The target is a group-specific protein from Bacillaceae, or possibly one domain of it.

Target sequence: MAEVYNFKDYQKKKKGRSFQDERTTVAIYKSVVHYVHMYIEPQYEEPFEHLTTNICVPELYKYNKGKFLETFASLLAYWNIEPHPESDIPRGEEFNYFPTIGHLCFYIEKRVKGL

The starting design is a helical minibinder of 94 residues: SKEEKRLFRRKLKKVSMDYQKKMFKALQKGEDVEKVVDDLIDRLEEVQKEFGALNEKLLKEGKKKLKEIAKKGNYKEFVDYLLDLVSDLIEAYN

Backbone model:
């Protein structure tokens, strides 16, 4: 589970910059919030204040797996991660594997670090 | 005003999000990525003109760089540069 981040401190110091923060974990969290926000409704003025690691992903997408799959594909492409084999995350069970934003962050971090 | 600055930022970020999606799809499908960049820059220009904030230098430099990146097919680099460009456009307005 990713730690809760102090959004205001990071936003003040890195406002408007790309996801290339000094620490990979923060960059991954920022990218996840960015792409989740891109595909959900409604759009937030300050997505980092609303999209914390404990937020329930299925509810956030109103159980729309198609929107989640677009989010996931965009994140994988952004991090240059090969699409997962179905044996890792069975088709149709994505919400069971990613119940929160934190779980999504952890998965991306694992793949980026080669774990 | 504060409200105009908020709306300007919101509209630029909306264009950015829309064209991140369009570029992702264009790269997947092997479509004309330079046209996606042309349209993106036109939309950013339209927003800036609406707010009297046209920055021709940043748009010209951004267009050139984004086309170079898009032709390489590097989605991460495209997203990173576009976010920085939008941030610079917002900062220049403030």
């Amino acid at each position: 589970m990713a730690e809760v981040y102090n959004f205001k401190d990071y936003q003040k110091k890195k406002k408007g910059r790309s996801f290339q923060d000094e620490r990979t974990t923060v960059a991954i969290y920022k990218s996840v919030v960015h792409y989740v926000h891109m595909y959900i409704e409604p759009q937030y003025e300050e997505p980092f204040e609303h999209l914390t690691t404990n937020i329930c992903v299925p509810e956030l997408y109103k159980y729309n797996k198609g929107k989640f799959l677009e989010t996931f594909a965009s994140l994988l492409a952004y991090w240059n991660i090969e699409p997962h084999p179905e044996s890792d995350i069975p088709r149709g069970e994505e919400f069971n594997y990613f119940p929160t934003i934190g779980h999504l962050c952890f998965y991306i971090e694992k793949r980026v670090k080669g774990l | 005003s504060k409200e105009e600055k908020r709306l300007f930022r919101r509209k630029l970020k909306k264009v950015s999000m829309d064209y991140q999606k369009k570029m992702f799809k264009a790269l997947q499908k092997g479509e004309d990525v330079e046209k996606v960049v042309d349209d993106l820059i036109d939309r950013l220009e339209e927003v800036q003109k609406e707010f009297g904030a046209l920055n021709e230098k940043l748009l010209k430099e951004g267009k050139k760089k984004l086309k170079e990146i898009a032709k390489k097919g590097n989605y991460k680099e495209f997203v990173d540069y576009l976010l920085d460009l939008v941030s610079d456009l917002i900062e220049a307005y403030n």

Its site includes the target's helical residues H34, M38, Y39, A73, S74, A77 and Y78, plus the acidic loop pair E45 and E46. All structures and binding outcomes here are computer predictions, not measurements. Each round alters the parent sequence, the best design so far, which changes only where stated.

## Round 1: D80F

Problem: Binder D80, in helix 4, hydrogen-bonds to target Y78 and rests against it. What happens to predicted binding with D80F?

Solution: It gets far weaker, and no reliable complex emerges. Phenylalanine cannot make the hydrogen bond and may be too bulky.

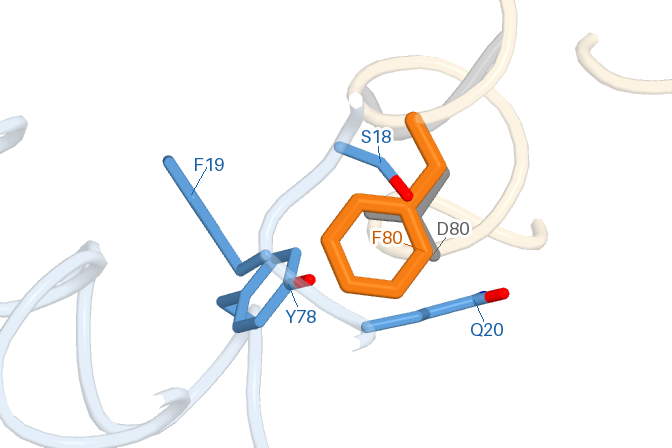
D80F on the parent's pose near target S18, F19, Q20 and Y78, with the old side chain gray, the new orange and target residues blue. In every panel, a dashed line is a polar contact in that particular model; only those that persist from model to model count as bonds in the text.

## Round 2: Q48A

Problem: Binder Q48, in helix 2, has no stable target contact. Does Q48A strengthen the modelled hold?

Solution: No, it stays about level. Alanine makes no contact either, though elsewhere binder Y75 meets target Y35 and binder S87 meets target R17.

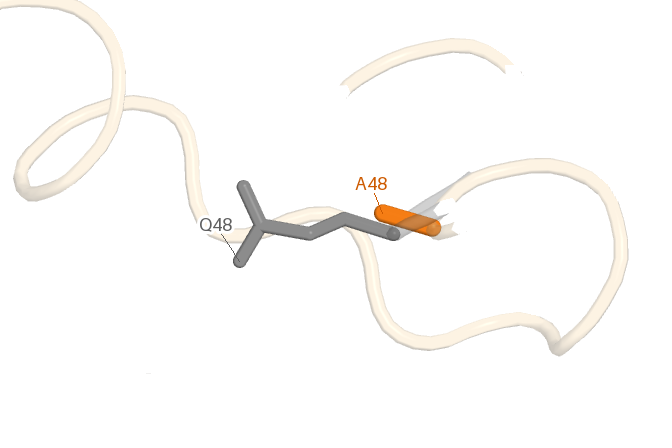
Q48A, with no target residue close enough to draw.

## Round 3: D88Y

Problem: Binder D88, in helix 4, has no lasting partner on the target. If I introduce D88Y, does predicted binding go down?

Solution: No, it goes up, and D88Y is carried forward. Tyrosine lies against target Y5, N6, F7 and Y10, hydrogen-bonding to the Y5 and N6 backbone. Binder L58, Y81 and D84 also reach F7. The ring apparently extends the interface onto an aromatic patch.

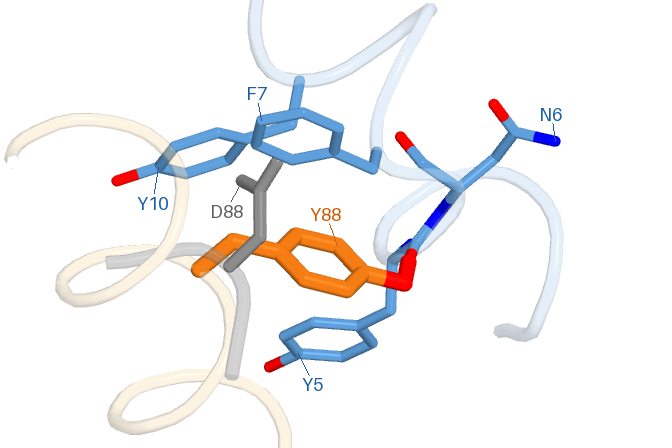
D88Y, with the old binder laid onto the new pose, beside target Y5, N6, F7 and Y10.

## Round 4: D80A

Problem: Binder D80 hydrogen-bonds to target Y78. Would one expect D80A to bind less well than the parent sequence?

Solution: Yes, far weaker binding is expected, with no dependable pose. A small side chain also fares badly, suggesting the carboxylate itself matters.

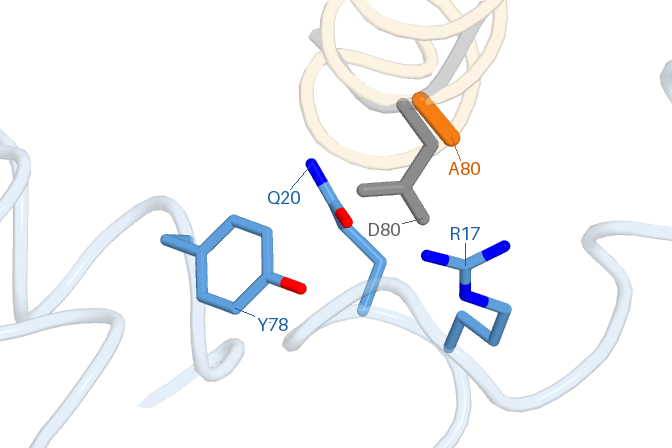
D80A near target R17, Q20 and Y78.

## Round 5: K76V

Problem: Binder K76, in helix 4, leans on target Y78. Could you tell me whether K76V is likely to hurt the interaction?

Solution: Yes, the predicted harm is large, and the binder finds no convincing placement. Short, branched valine probably cannot follow the ring as lysine's long chain does.

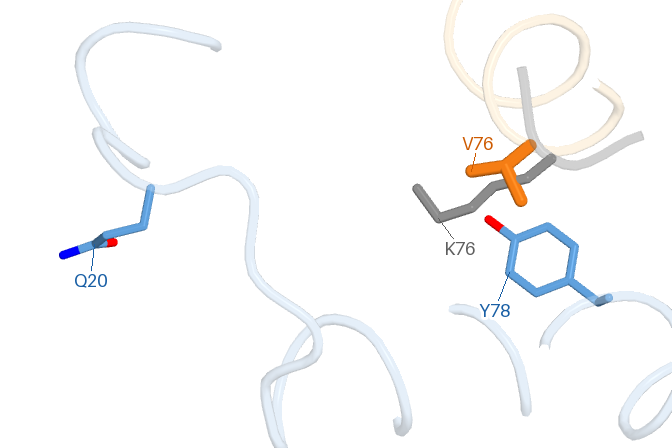
K76V near target Q20 and Y78.

## Round 6: Y81M

Problem: Binder Y81, in helix 4, touches target F7 and Q11. What happens to computed binding with Y81M?

Solution: It gets weaker. Methionine keeps F7 but loses Q11. Binder D84 and S87 lose contacts, while K57, L58 and E61 gain some. A rigid ring may support this patch better than a flexible chain.

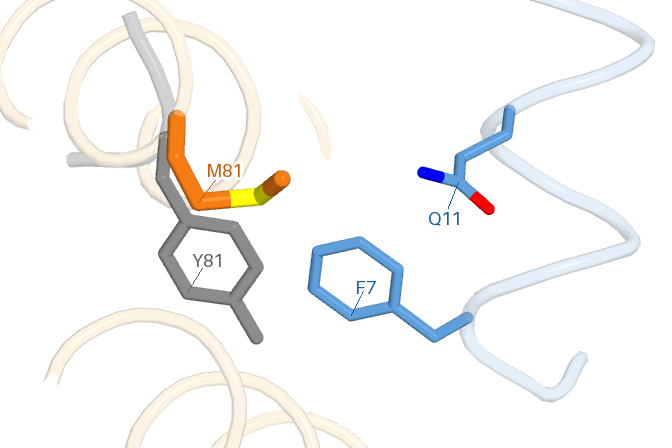
Y81M near target F7 and Q11.

## Round 7: R9W

Problem: Binder R9, in helix 1, forms salt bridges with target E45 and E46. Does R9W strengthen the predicted hold?

Solution: No, it becomes much weaker. Tryptophan finds no stable partner and the binder shifts, its L58, Y81 and D84 leaving target F7. Positive charge likely anchors this end to the acidic loop.

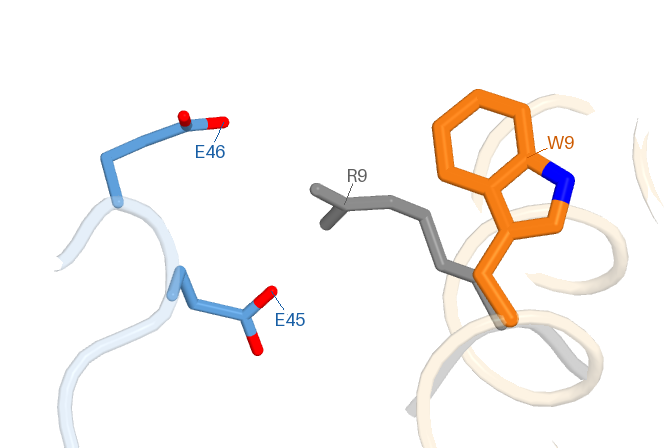
R9W near target E45 and E46.

## Round 8: Y88E

Problem: Binder Y88 covers target Y5, N6, F7 and Y10. If I introduce Y88E, does modelled binding go down?

Solution: Yes, it drops. Glutamate makes no lasting contact, the pose moves, and binder L58, Y81 and D84 lose target F7. Like the original aspartate, an acid seems ill-suited to this aromatic surface.

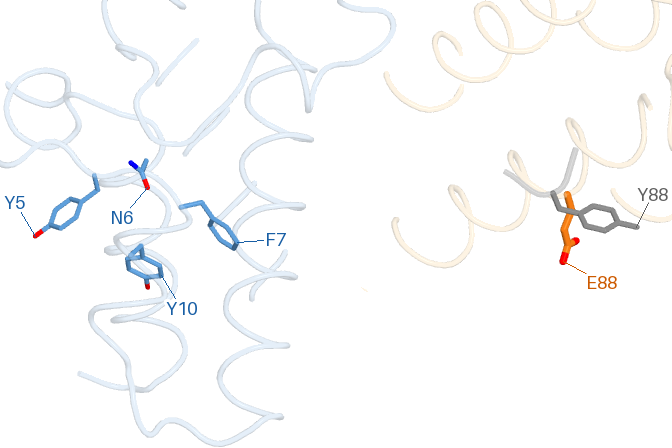
Y88E near target Y5, N6, F7 and Y10.

## Round 9: V79W

Problem: Binder V79, in helix 4, sits against target Y78. Would one expect V79W to bind less well than the parent sequence?

Solution: Yes, much weaker binding is expected, and no trustworthy pose remains. Tryptophan is presumably too large for the space beside Y78.

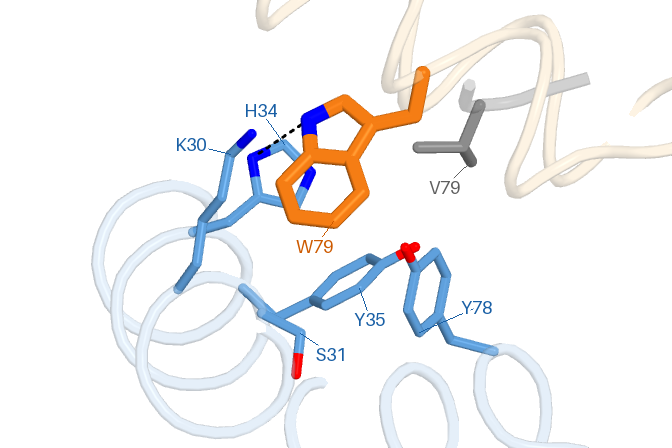
V79W near target K30, S31, H34, Y35 and Y78.

## Round 10: Y88F

Problem: Binder Y88 contacts the aromatic patch and hydrogen-bonds to the backbone of target Y5 and N6. Is Y88F likely to hurt the interaction?

Solution: No, it is predicted to help, and Y88F is carried forward. Phenylalanine touches the same residues without hydrogen bonds. The ring appears to be what counts, though the contacts do not explain the gain.

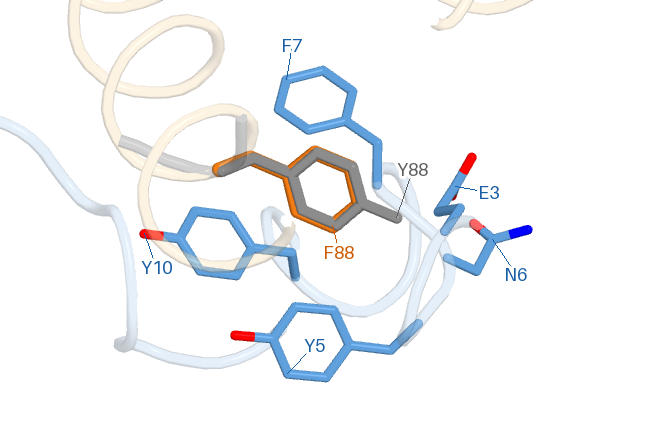
Y88F near target E3, Y5, N6, F7 and Y10.

## Round 11: D80S

Problem: Binder D80 now hydrogen-bonds to target Q20 as well as Y78. What happens to predicted binding with D80S?

Solution: It falls steeply. Serine only grazes them, and hydrogen bonds from binder Y75 to target Y35 and binder S87 to target Y10 disappear. A short, neutral hydroxyl seems unable to replace the carboxylate.

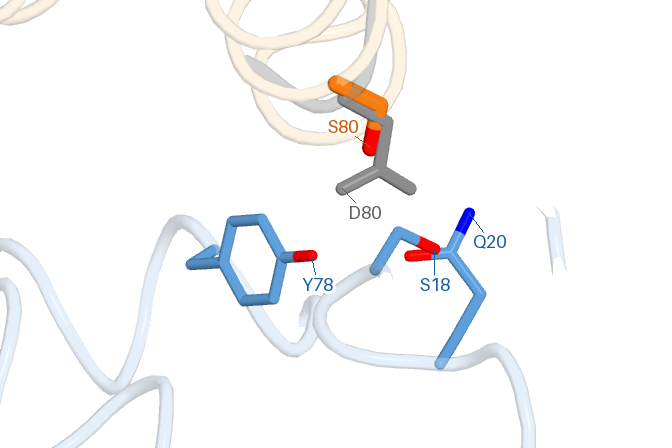
D80S near target S18, Q20 and Y78.

## Round 12: K21F

Problem: Binder K21, in helix 1, lies along target M38 and Y39 and hydrogen-bonds to the M38 backbone. Does K21F strengthen the computed hold?

Solution: No, it is far weaker, with no credible complex. Phenylalanine lacks the amine for that bond and may crowd the site.

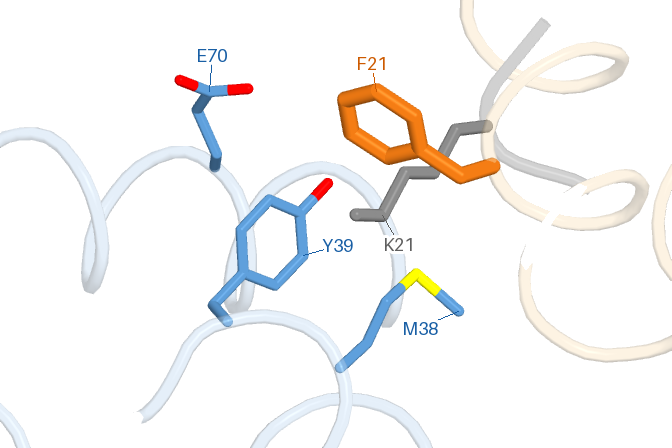
K21F near target M38, Y39 and E70.

## Round 13: L85M

Problem: Binder L85, in helix 4, touches target F7. If I introduce L85M, does predicted binding go down?

Solution: Yes, it drops. Methionine still touches F7; binder D84 gains a hydrogen bond to target Q11, while binder Y75 loses its bond to target Y35. This trade offers no clear explanation.

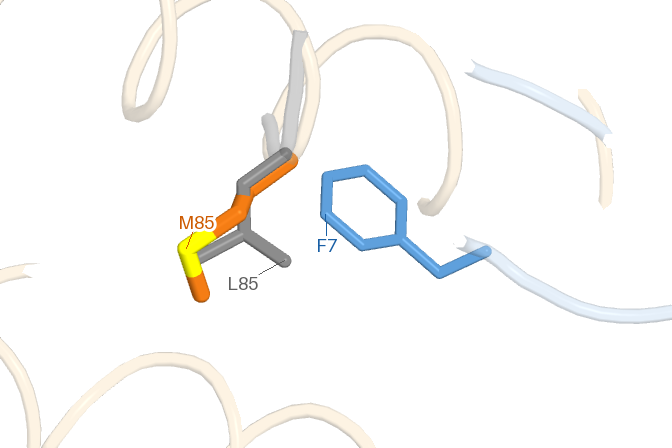
L85M near target F7.

## Round 14: R10K

Problem: Binder R10, in helix 1, forms a salt bridge with target E45. Would one expect R10K to bind less well than the parent sequence?

Solution: No, comparable binding is expected. Lysine has no stable contact, and binder R9 also lets go of E45, so bridging to E45 looks dispensable.

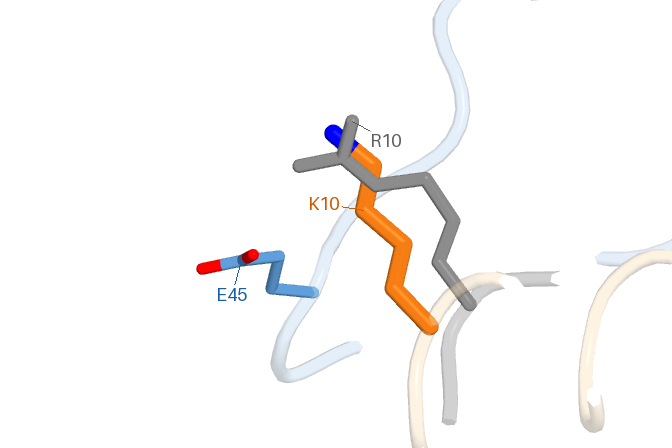
R10K near target E45.

## Round 15: A92V

Problem: Binder A92, near the end of helix 4, has no regular target contact. Could you tell me whether A92V is likely to hurt?

Solution: No, the predicted interaction is much the same. Valine does not engage the target either, probably lying just outside the interface.

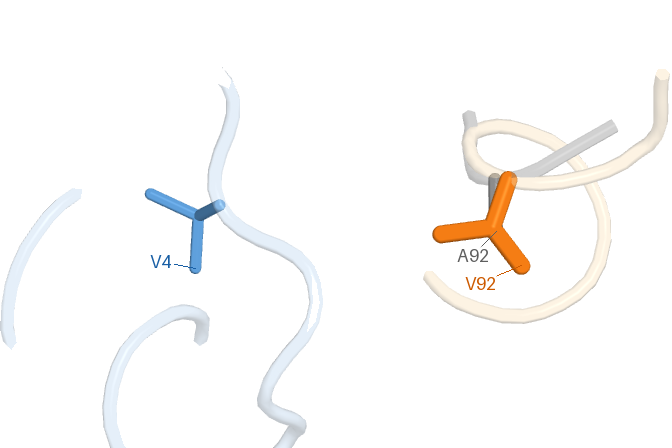
A92V near target V4.

## Round 16: L83A

Problem: Binder L83, in helix 4, nestles against target loop residues S18 and F19. What happens to modelled binding with L83A?

Solution: It gets weaker. Alanine loses both, and polar links to target E45, Y35 and Y10 vanish elsewhere. Leucine's bulk likely fills a gap and steadies the interface.

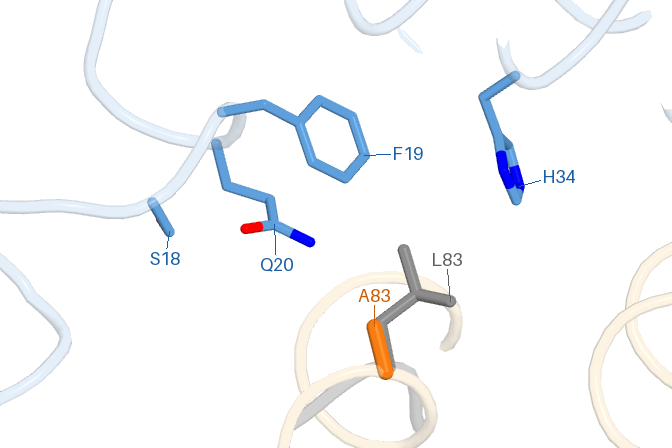
L83A near target S18, F19, Q20 and H34.

## Round 17: Q20I

Problem: Binder Q20, in helix 1, hydrogen-bonds to target H34 and touches M38. Does Q20I strengthen the predicted hold?

Solution: Yes, and Q20I is carried forward. Isoleucine gives up the hydrogen bond and settles against target Y35 and M38. Binder K25 gains a salt bridge with target E70, and binder L83 reaches H34. This largely nonpolar spot seems to prefer a hydrophobic partner.

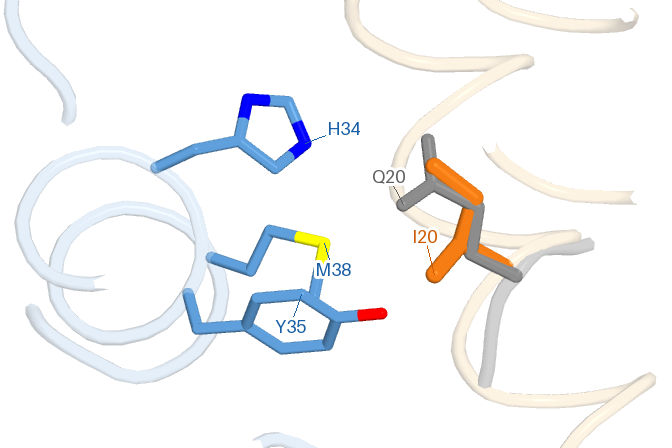
Q20I near target H34, Y35 and M38.

## Round 18: F88Y

Problem: Binder F88 rests on target Y5, N6, F7 and Y10. If I introduce F88Y alongside I20, does computed binding go down?

Solution: No, it holds steady, and F88 stays. Tyrosine loses Y5, keeps the rest and hydrogen-bonds to the target E3 backbone. Phenylalanine's earlier advantage may depend on context.

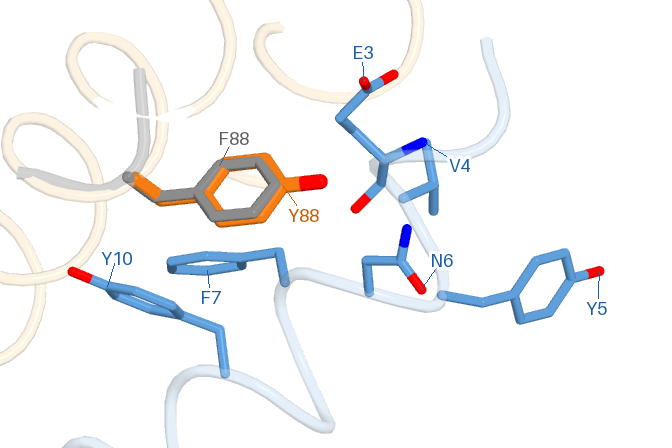
F88Y near target E3, V4, Y5, N6, F7 and Y10.

## Round 19: R9K

Problem: Binder R9 pairs with target E45 and E46. Would one expect R9K to bind less well than the parent sequence?

Solution: No, similar binding is expected, and R9 stays. Lysine keeps only E46, and binder K25 loses target E70. Positive charge facing E46 appears sufficient.

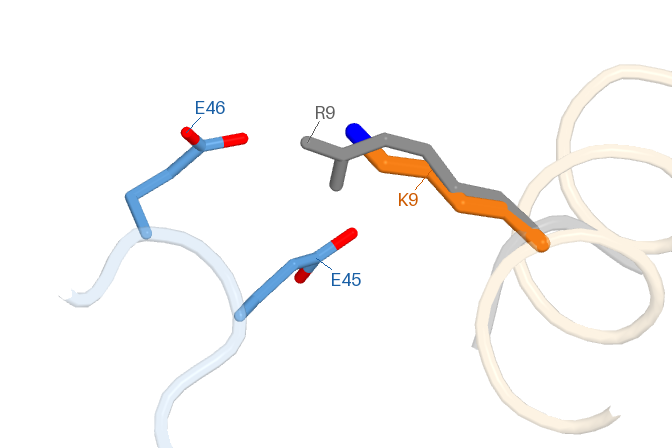
R9K near target E45 and E46.

## What the target wants

The best design carries Q20I+D88F and is predicted to bind far better than the start, with a confidently modelled interface.

Final sequence: SKEEKRLFRRKLKKVSMDYIKKMFKALQKGEDVEKVVDDLIDRLEEVQKEFGALNEKLLKEGKKKLKEIAKKGNYKEFVDYLLDLVSFLIEAYN

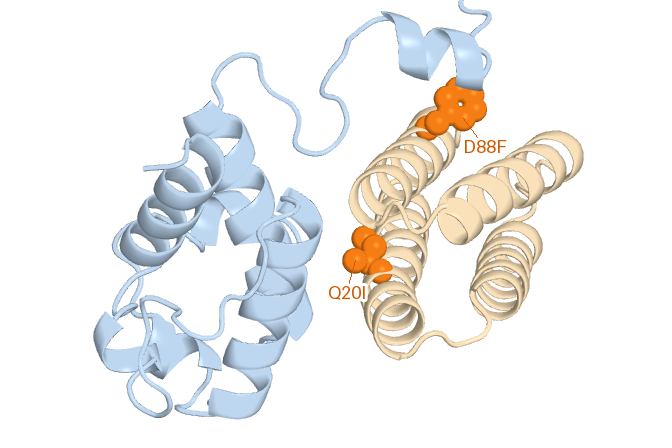
The final complex, with the target pale blue, the binder pale orange and side chains that differ from the start as orange spheres.

Around target Y78, the predictions favor keeping binder D80 for its hydrogen bond, K76 for its long chain and V79 for its compact size. Every substitution tried there is computed to be very costly.

At the target's F7 and Y10 patch, they favor an aromatic ring at binder position 88, supported by Y81 and L85. Against target S18 and F19, they favor leucine's bulk at binder position 83.

On helix 1, they favor hydrophobic isoleucine at position 20 against target Y35 and M38, lysine at 21 to reach the M38 backbone, and arginine or lysine at 9 facing target E46. Binder positions 10, 48 and 92 tolerate the substitutions tried, without predicted gain.

The predictions argue against large aromatics at binder positions 9, 21, 79 and 80, an acid at 88, methionine at 81 or 85, and shortening the side chains at 76, 80 or 83.